# Minibinder variants against a bacterial HicB-family nuclease

The binder covers a mixed surface on its target, a bacterial HicB-family nuclease of the RNase H fold. One part is a helix that exposes alanine, methionine, valine, isoleucine and leucine among polar residues. Beside it, strands and a loop offer amide side chains, a glutamate and backbone groups.

Target sequence: MMKLNNCTFTAVFVEEPKGGYSAYVEEIPGANTQGETLDEAKENLKDALQMVLESNKILSQKSVVAGSKSYRETIDLSE

The binder is a three-helix protein of 68 residues that meets this surface mainly through helices 1 and 3.

Starting binder sequence: SSPFTFARALRIAYEKVAAGEKLTREEVEEIYEEFVRSLEEQGLSPATIRSQGRRLLEYLIALARRNQ

The two are predicted to dock like this:
């Protein structure tokens, strides 16, 4: 059984000395942002994570050669 | 209305590449500079600006190379 629990991400928020927060996703290099409030940083981080994941899909894709086969499956890391 | 966030900057490049359009070196530089300027306006430390800017630039360059 596939569960989204094992696909969740961990946000880290760091208070900036001059006020506000920086934030990043522990599991995904490059997913980072800023916000003046914690709530703003959370929303901005979700946006950054979404865009990083979408960009990674494009960057990882390869052209399928005519006559080649490709398969997609969900990977479940819980077991 | 919103600040020029990491997600917003990346989306500009992503949408061009996803649409099959070229993302030129000049466009990469413009997006990067606008993002850095936004962080400077927010008063972030130079170290934070360098770290986040480098991450964005890595994505922008990779996306630009995807379409030449």
């Amino acid at each position: 059984m596939m569960k989204l629990n094992n696909c969740t991400f961990t946000a880290v928020f760091v208070e900036e000395p001059k006020g506000g927060y920086s934030a990043y996703v522990e599991e995904i290099p490059g997913a980072n942002t800023q916000g003046e409030t914690l709530d703003e940083a959370k929303e901005n981080l979700k946006d950054a994570l979404q865009m990083v994941l979408e960009s990674n899909k494009i960057l990882s894709q390869k052209s399928v050669v005519a006559g080649s086969k490709s398969y997609r499956e969900t990977i479940d890391l819980s077991e | 209305s919103s600040p020029f966030t990491f997600a917003r900057a990346l989306r500009i490049a992503y949408e061009k590449v996803a649409a099959g359009e070229k993302l030129t070196r000049e466009e990469v530089e413009e997006i990067y500079e606008e993002f850095v300027r936004s962080l400077e306006e927010q008063g972030l430390s130079p170290a934070t600006i360098r770290s986040q800017g480098r991450r964005l630039l890595e994505y922008l360059i990779a996306l630009a190379r995807r379409n030449q």

Every structure and every effect on binding described here is computed, not measured. Each candidate is built on and compared with the baseline, the best design so far. Residues belong to the binder unless marked as the target's.

## 1. Position 6

The first mutation is F to L at position 6, in helix 1, where the ring rests against target N32. Predicted affinity decreases, and the starting design remains the baseline. The candidate cannot be placed reliably on the target; leucine may be a poor substitute for a flat ring lying against an amide.

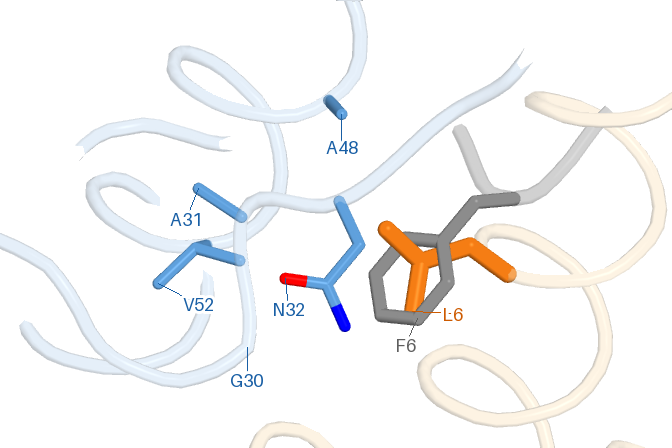
F to L at position 6 near target G30, N32 and V52, with the old side chain gray, the new one orange and target residues blue. The close-ups each come from a single predicted structure, whose polar contacts are dashed; the description keeps to bonds found in a majority of the models.

## 2. Position 10

L to M at position 10 changes a helix 1 residue that touches target M51 and V52. The modelled interface deteriorates sharply, so leucine stays. No dependable binding geometry emerges. Since both residues are hydrophobic, leucine's branched shape probably matters.

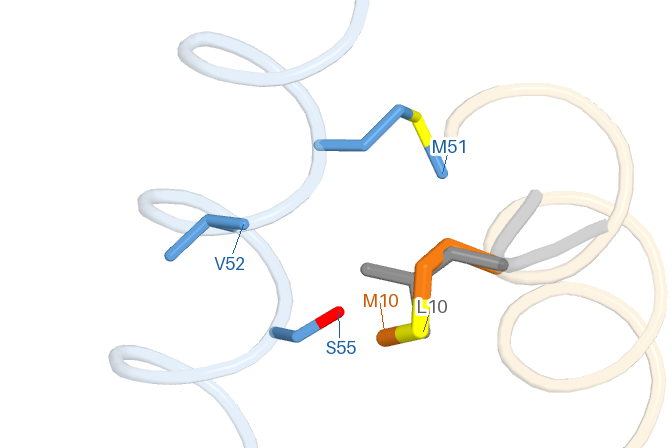
L to M at position 10, beside target M51, V52 and S55.

## 3. Position 55

In helix 3, R to D at position 55 reverses the charge of a residue lying against target G30. Predicted affinity increases, and this candidate becomes the baseline.

D55 keeps that contact and adds a hydrogen bond to target N32, plausibly because a short carboxylate is well placed to accept one from the amide. Hydrogen bonds also appear between the S45 backbone and target E16, and between Y59 and the backbone of target P29.

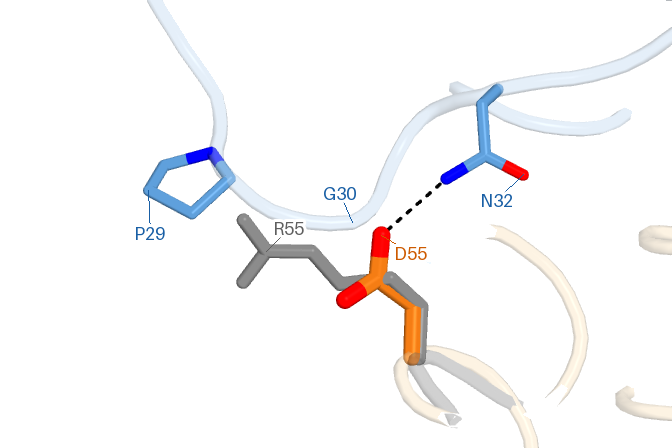
R to D at position 55, with target P29, G30 and N32.

## 4. Position 7

A to M at position 7 lengthens a helix 1 side chain that sits against target D47 and A48. The mutation is predicted to be very harmful and is dropped. The complex is too uncertain to read, but a space suited to a methyl group probably cannot hold methionine.

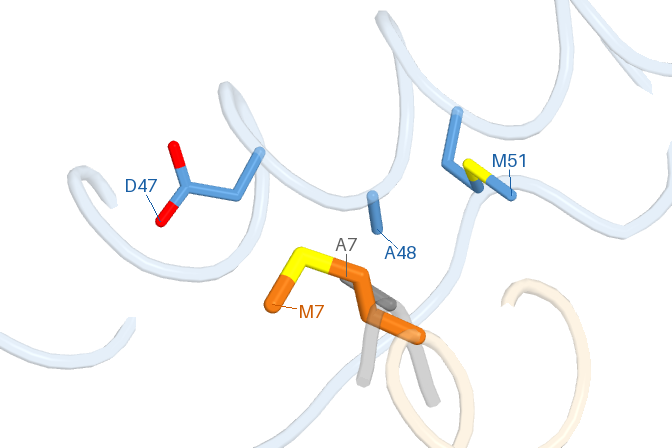
A to M at position 7, near target D47, A48 and M51.

## 5. Positions 14, 45, 62 and 66

This candidate combines Y to T at position 14, S to F at position 45, A to L at position 62 and R to D at position 66. Y14, in helix 1, spans target M51, E54, S55 and I58, hydrogen bonding to the glutamate. The backbone of loop residue S45 bonds to target E16, while A62 and R66 in helix 3 touch target L59.

Predicted affinity decreases steeply, and the baseline holds. No reliable arrangement is found. Losing the broad tyrosine contact is a plausible cause, though the four effects cannot be separated.

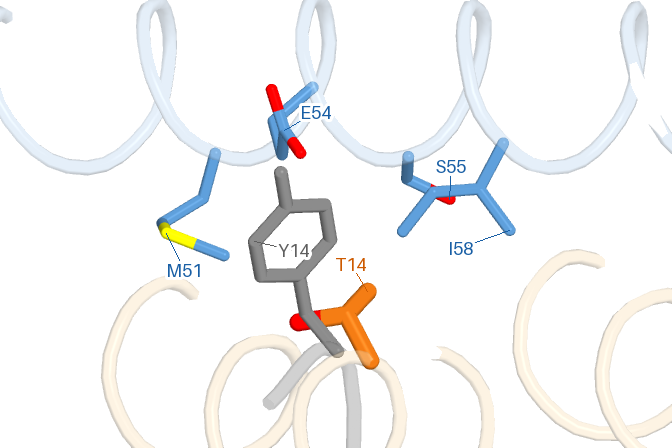
Y to T at position 14, facing target M51, E54, S55 and I58.

## 6. Position 11

R to L at position 11 replaces a helix 1 arginine that leans on target M51. The modelled interface deteriorates, and R11 is retained. Leucine still touches that methionine, so the contacts do not explain the result. Arginine's charge may suit the acidic residues on this target helix.

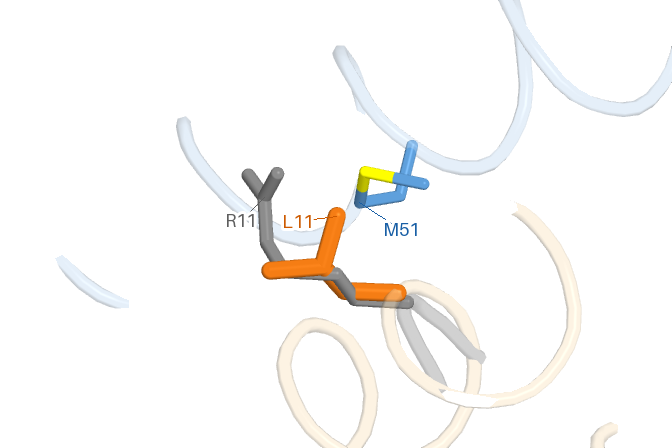
R to L at position 11, against target M51.

## 7. Positions 39, 45, 62 and 66

The mutations are L to M at position 39, S to N at position 45, A to S at position 62 and R to V at position 66. L39 in helix 2 touches target Q34, the S45 backbone bonds to target E16, and A62 and R66 meet target L59.

Together they are predicted to be strongly harmful, and the set is discarded. The binder's placement becomes uncertain. A polar serine may sit poorly against the target leucine, but no single mutation can be blamed.

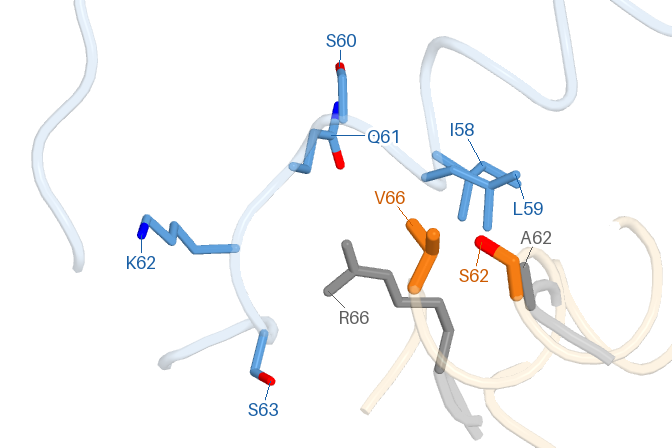
R to V at position 66 and A to S at position 62, laid onto the earlier design's pose near target I58, L59 and K62.

## 8. Positions 14, 48 and 55

Y to H at position 14 comes with T to S at position 48 and D to I at position 55. Y14 lies across the target helix, while T48 and D55 in helix 3 hydrogen bond to target E16 and N32, respectively. Predicted affinity decreases, leaving the baseline unchanged.

H14 no longer reaches target I58, and its hydrogen bond moves from target E54 to target S55. S48 makes no lasting contact, and I55 keeps only target G30. Q52 gains a bond to target Q34 but loses target T33, and S45 loses target E16. The thinner polar network probably outweighs some added packing by F6 and A7.

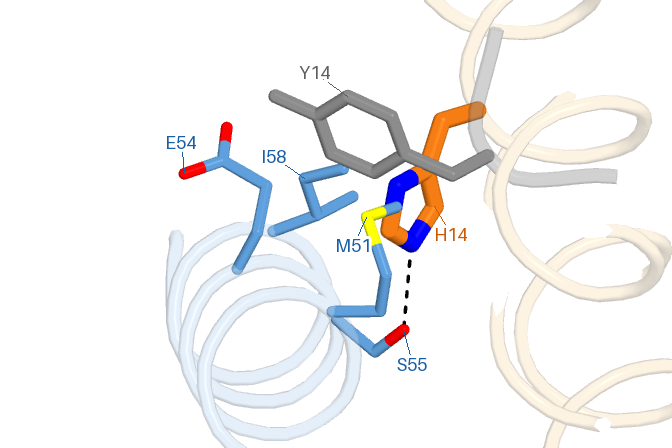
Y to H at position 14, with target M51, E54, S55 and I58.

## 9. Position 59

Y to A at position 59 removes a helix 3 ring that contacts target V52, S55, N56 and L59 and hydrogen bonds to target N56 and the target P29 backbone. The mutation is predicted to be harmful and is not kept. A59 has no persistent contact, presumably because it is too short to reach.

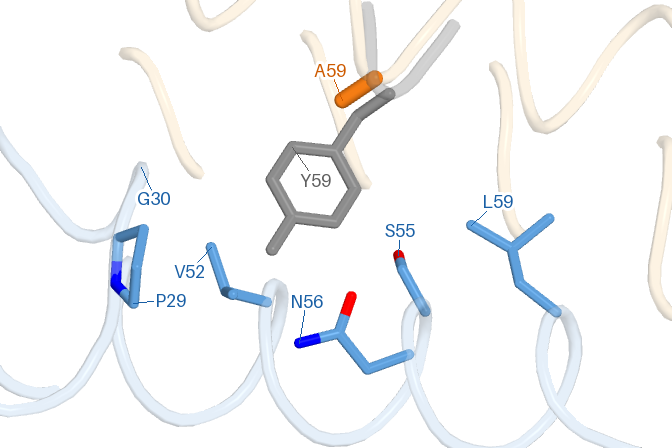
Y to A at position 59, near target P29, V52, N56 and L59.

## 10. Position 65

R to E at position 65 reverses a helix 3 charge that has no regular partner on the target. The modelled interface improves, and E65 joins the baseline. It has no regular partner either, so direct contacts offer no explanation. Longer-range electrostatics or an effect on the binder's own helix is possible.

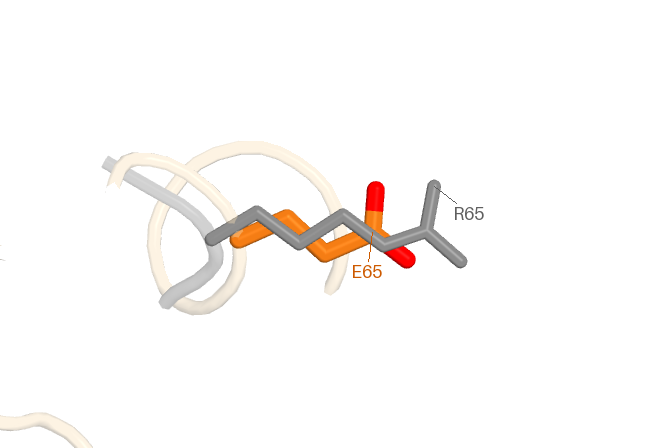
R to E at position 65, with no target residue close enough to draw.

## 11. Positions 42, 44 and 51

Here Q to A at position 42 accompanies L to M at position 44 and S to R at position 51. Q42 in helix 2 hydrogen bonds to target Q34, loop residue L44 rests on target E16 and Q34, and S51 in helix 3 has no consistent contact. Predicted affinity increases, and all three carry forward.

M44 keeps leucine's partners, A42 only grazes target Q34, and R51 brushes target S22. Flexible methionine may fit the strand surface better, or arginine may complement nearby target E16, but neither effect is isolated.

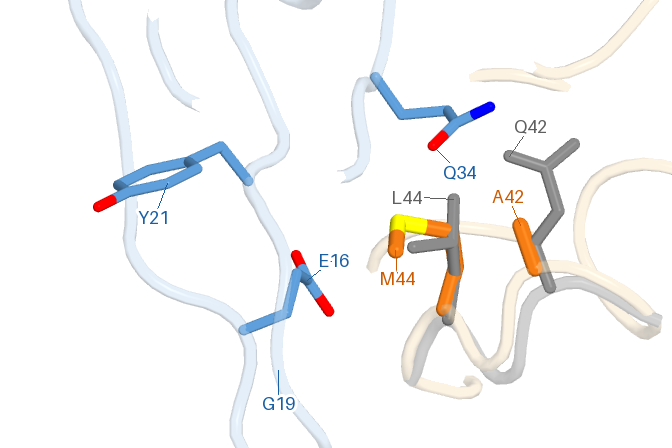
L to M at position 44 and Q to A at position 42, near target E16, Y21 and Q34.

## 12. Positions 6, 11, 39 and 52

This candidate carries F to L at position 6, R to M at position 11, L to H at position 39 and Q to Y at position 52. F6 meets target N32, R11 meets target M51, and L39 just reaches target Q34. Q52 in helix 3 lies on target N32 and T33, hydrogen bonding to the latter's backbone.

The modelled interface deteriorates severely, and nothing is adopted. New contacts cannot be assigned with confidence. L6 is already unfavorable alone, and a bulky tyrosine may also disrupt the backbone bond.

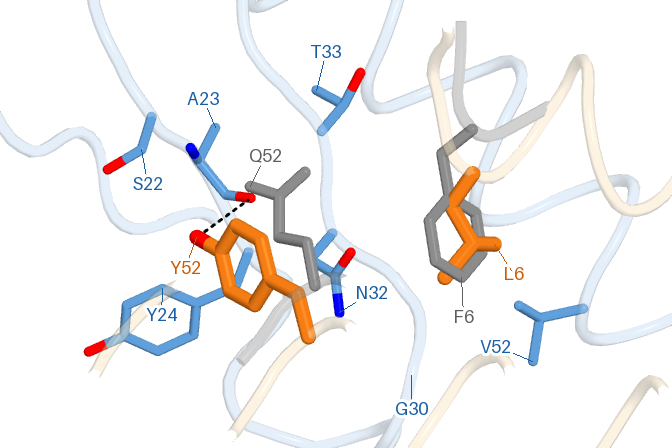
Q to Y at position 52 and F to L at position 6, around target G30, N32 and T33.

## 13. Positions 2, 26, 59 and 61

The set is S to P at position 2, E to R at position 26, Y to L at position 59 and I to V at position 61. Only Y59 consistently engages the target, packing along its helix and bonding to target N56. S2 is in the opening loop, E26 in helix 2 and I61 in helix 3.

Predicted affinity is essentially unchanged, so the baseline stands. L59 lightly touches target G30, V52, N56 and L59, and the other three still lack stable contacts. The mutations may be neutral or may offset one another.

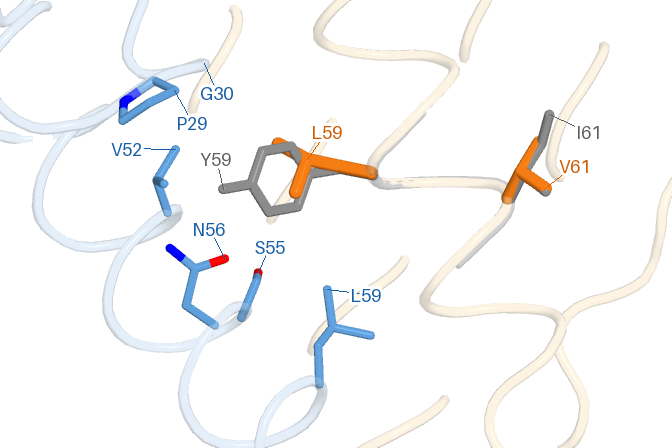
Y to L at position 59 and I to V at position 61, with target V52, N56 and L59.

## 14. Position 59

Y to L at position 59 now appears alone, replacing the same ring and its bond to target N56. It is predicted to be harmless but brings no gain, and the baseline keeps tyrosine. Leucine makes the same light contacts, while F6 gains target G30 and L63 gains target S55. Given the alanine result, hydrophobic bulk seems to matter more here than the hydroxyl.

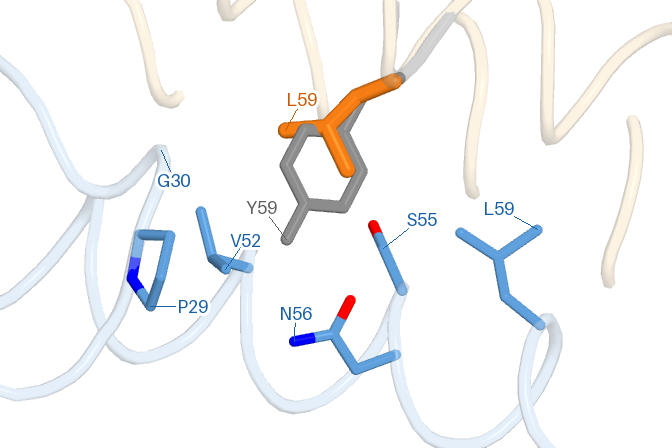
Y to L at position 59, beside target G30, V52, N56 and L59.

## 15. Positions 2, 26, 59 and 66

S to P at position 2, E to R at position 26 and Y to L at position 59 return, with R to V at position 66. S2 and E26 lack stable contacts, Y59 covers the target helix, and R66 now touches target I58 and bonds to its backbone. The modelled interface improves, making this the baseline.

V66 rests on target I58 without the hydrogen bond, and L59, F6 and L63 behave as in candidate 14. Comparison with candidate 13 points to valine, a reasonable nonpolar partner for isoleucine, although position 61 also differs between them.

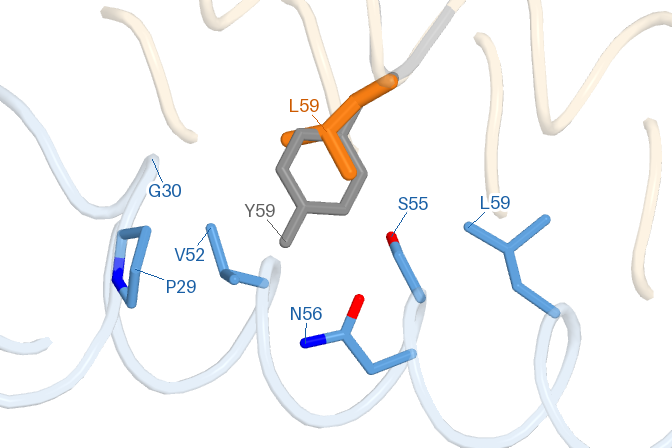
Y to L at position 59 in this combination, near target V52, S55, N56 and L59.

## 16. Positions 6, 52 and 55

F to W at position 6, Q to M at position 52 and D to N at position 55 all alter neighbors of target N32. F6 and D55 also touch target G30, and Q52 bonds to the target T33 backbone. Predicted affinity decreases, and the baseline is retained.

W6 spreads onto target A31, A48 and V52, and M52 reaches target Q34. However, the hydrogen bonds from positions 52 and 55 disappear, and L63 leaves target S55. Wider packing apparently does not make up for these losses.

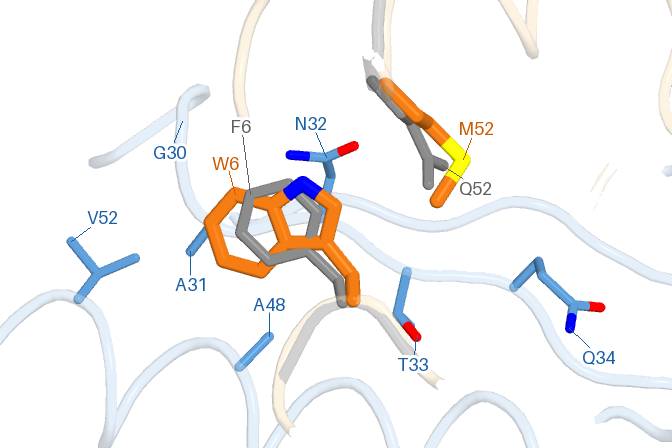
F to W at position 6 and Q to M at position 52, among target G30, N32, T33, Q34 and V52.

## The best design and what the target favors

Candidate 15 is best overall, with a modelled interface far better than the starting one. It also carries the mutations of candidates 3, 10 and 11.

Final binder sequence: SPPFTFARALRIAYEKVAAGEKLTRREVEEIYEEFVRSLEEAGMSPATIRRQGRDLLELLIALAEVNQ

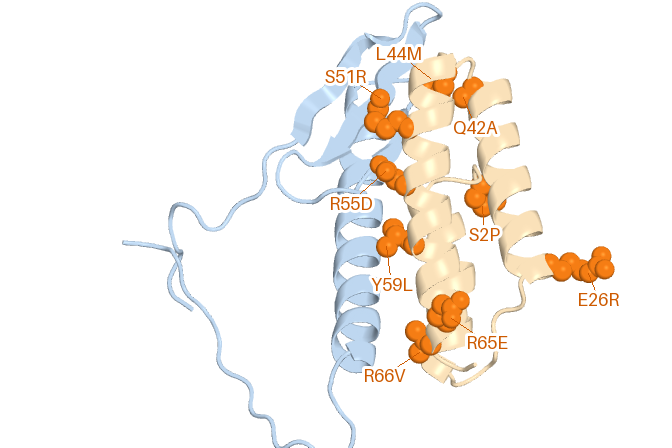
The final complex, with the target pale blue, the binder pale orange and side chains that differ from the start as orange spheres.

Along the target helix, the predictions favor closely fitted side chains: small A7, branched L10, R11 over leucine, and probably the broad ring of Y14. Position 59 accepts tyrosine or leucine, while nonpolar A62, L63 and V66 cover target I58 and L59.

On the strands and loop, they favor F6 against target N32 and M44 over target E16 and Q34. The preferred hydrogen bonds join D55 to target N32, Q52 to the target T33 backbone, and S45 and T48 to target E16.

The predictions argue against methionine at position 7 or 10, leucine at position 6, alanine at position 59, and combinations that trade these hydrogen bonds for more hydrophobic contact.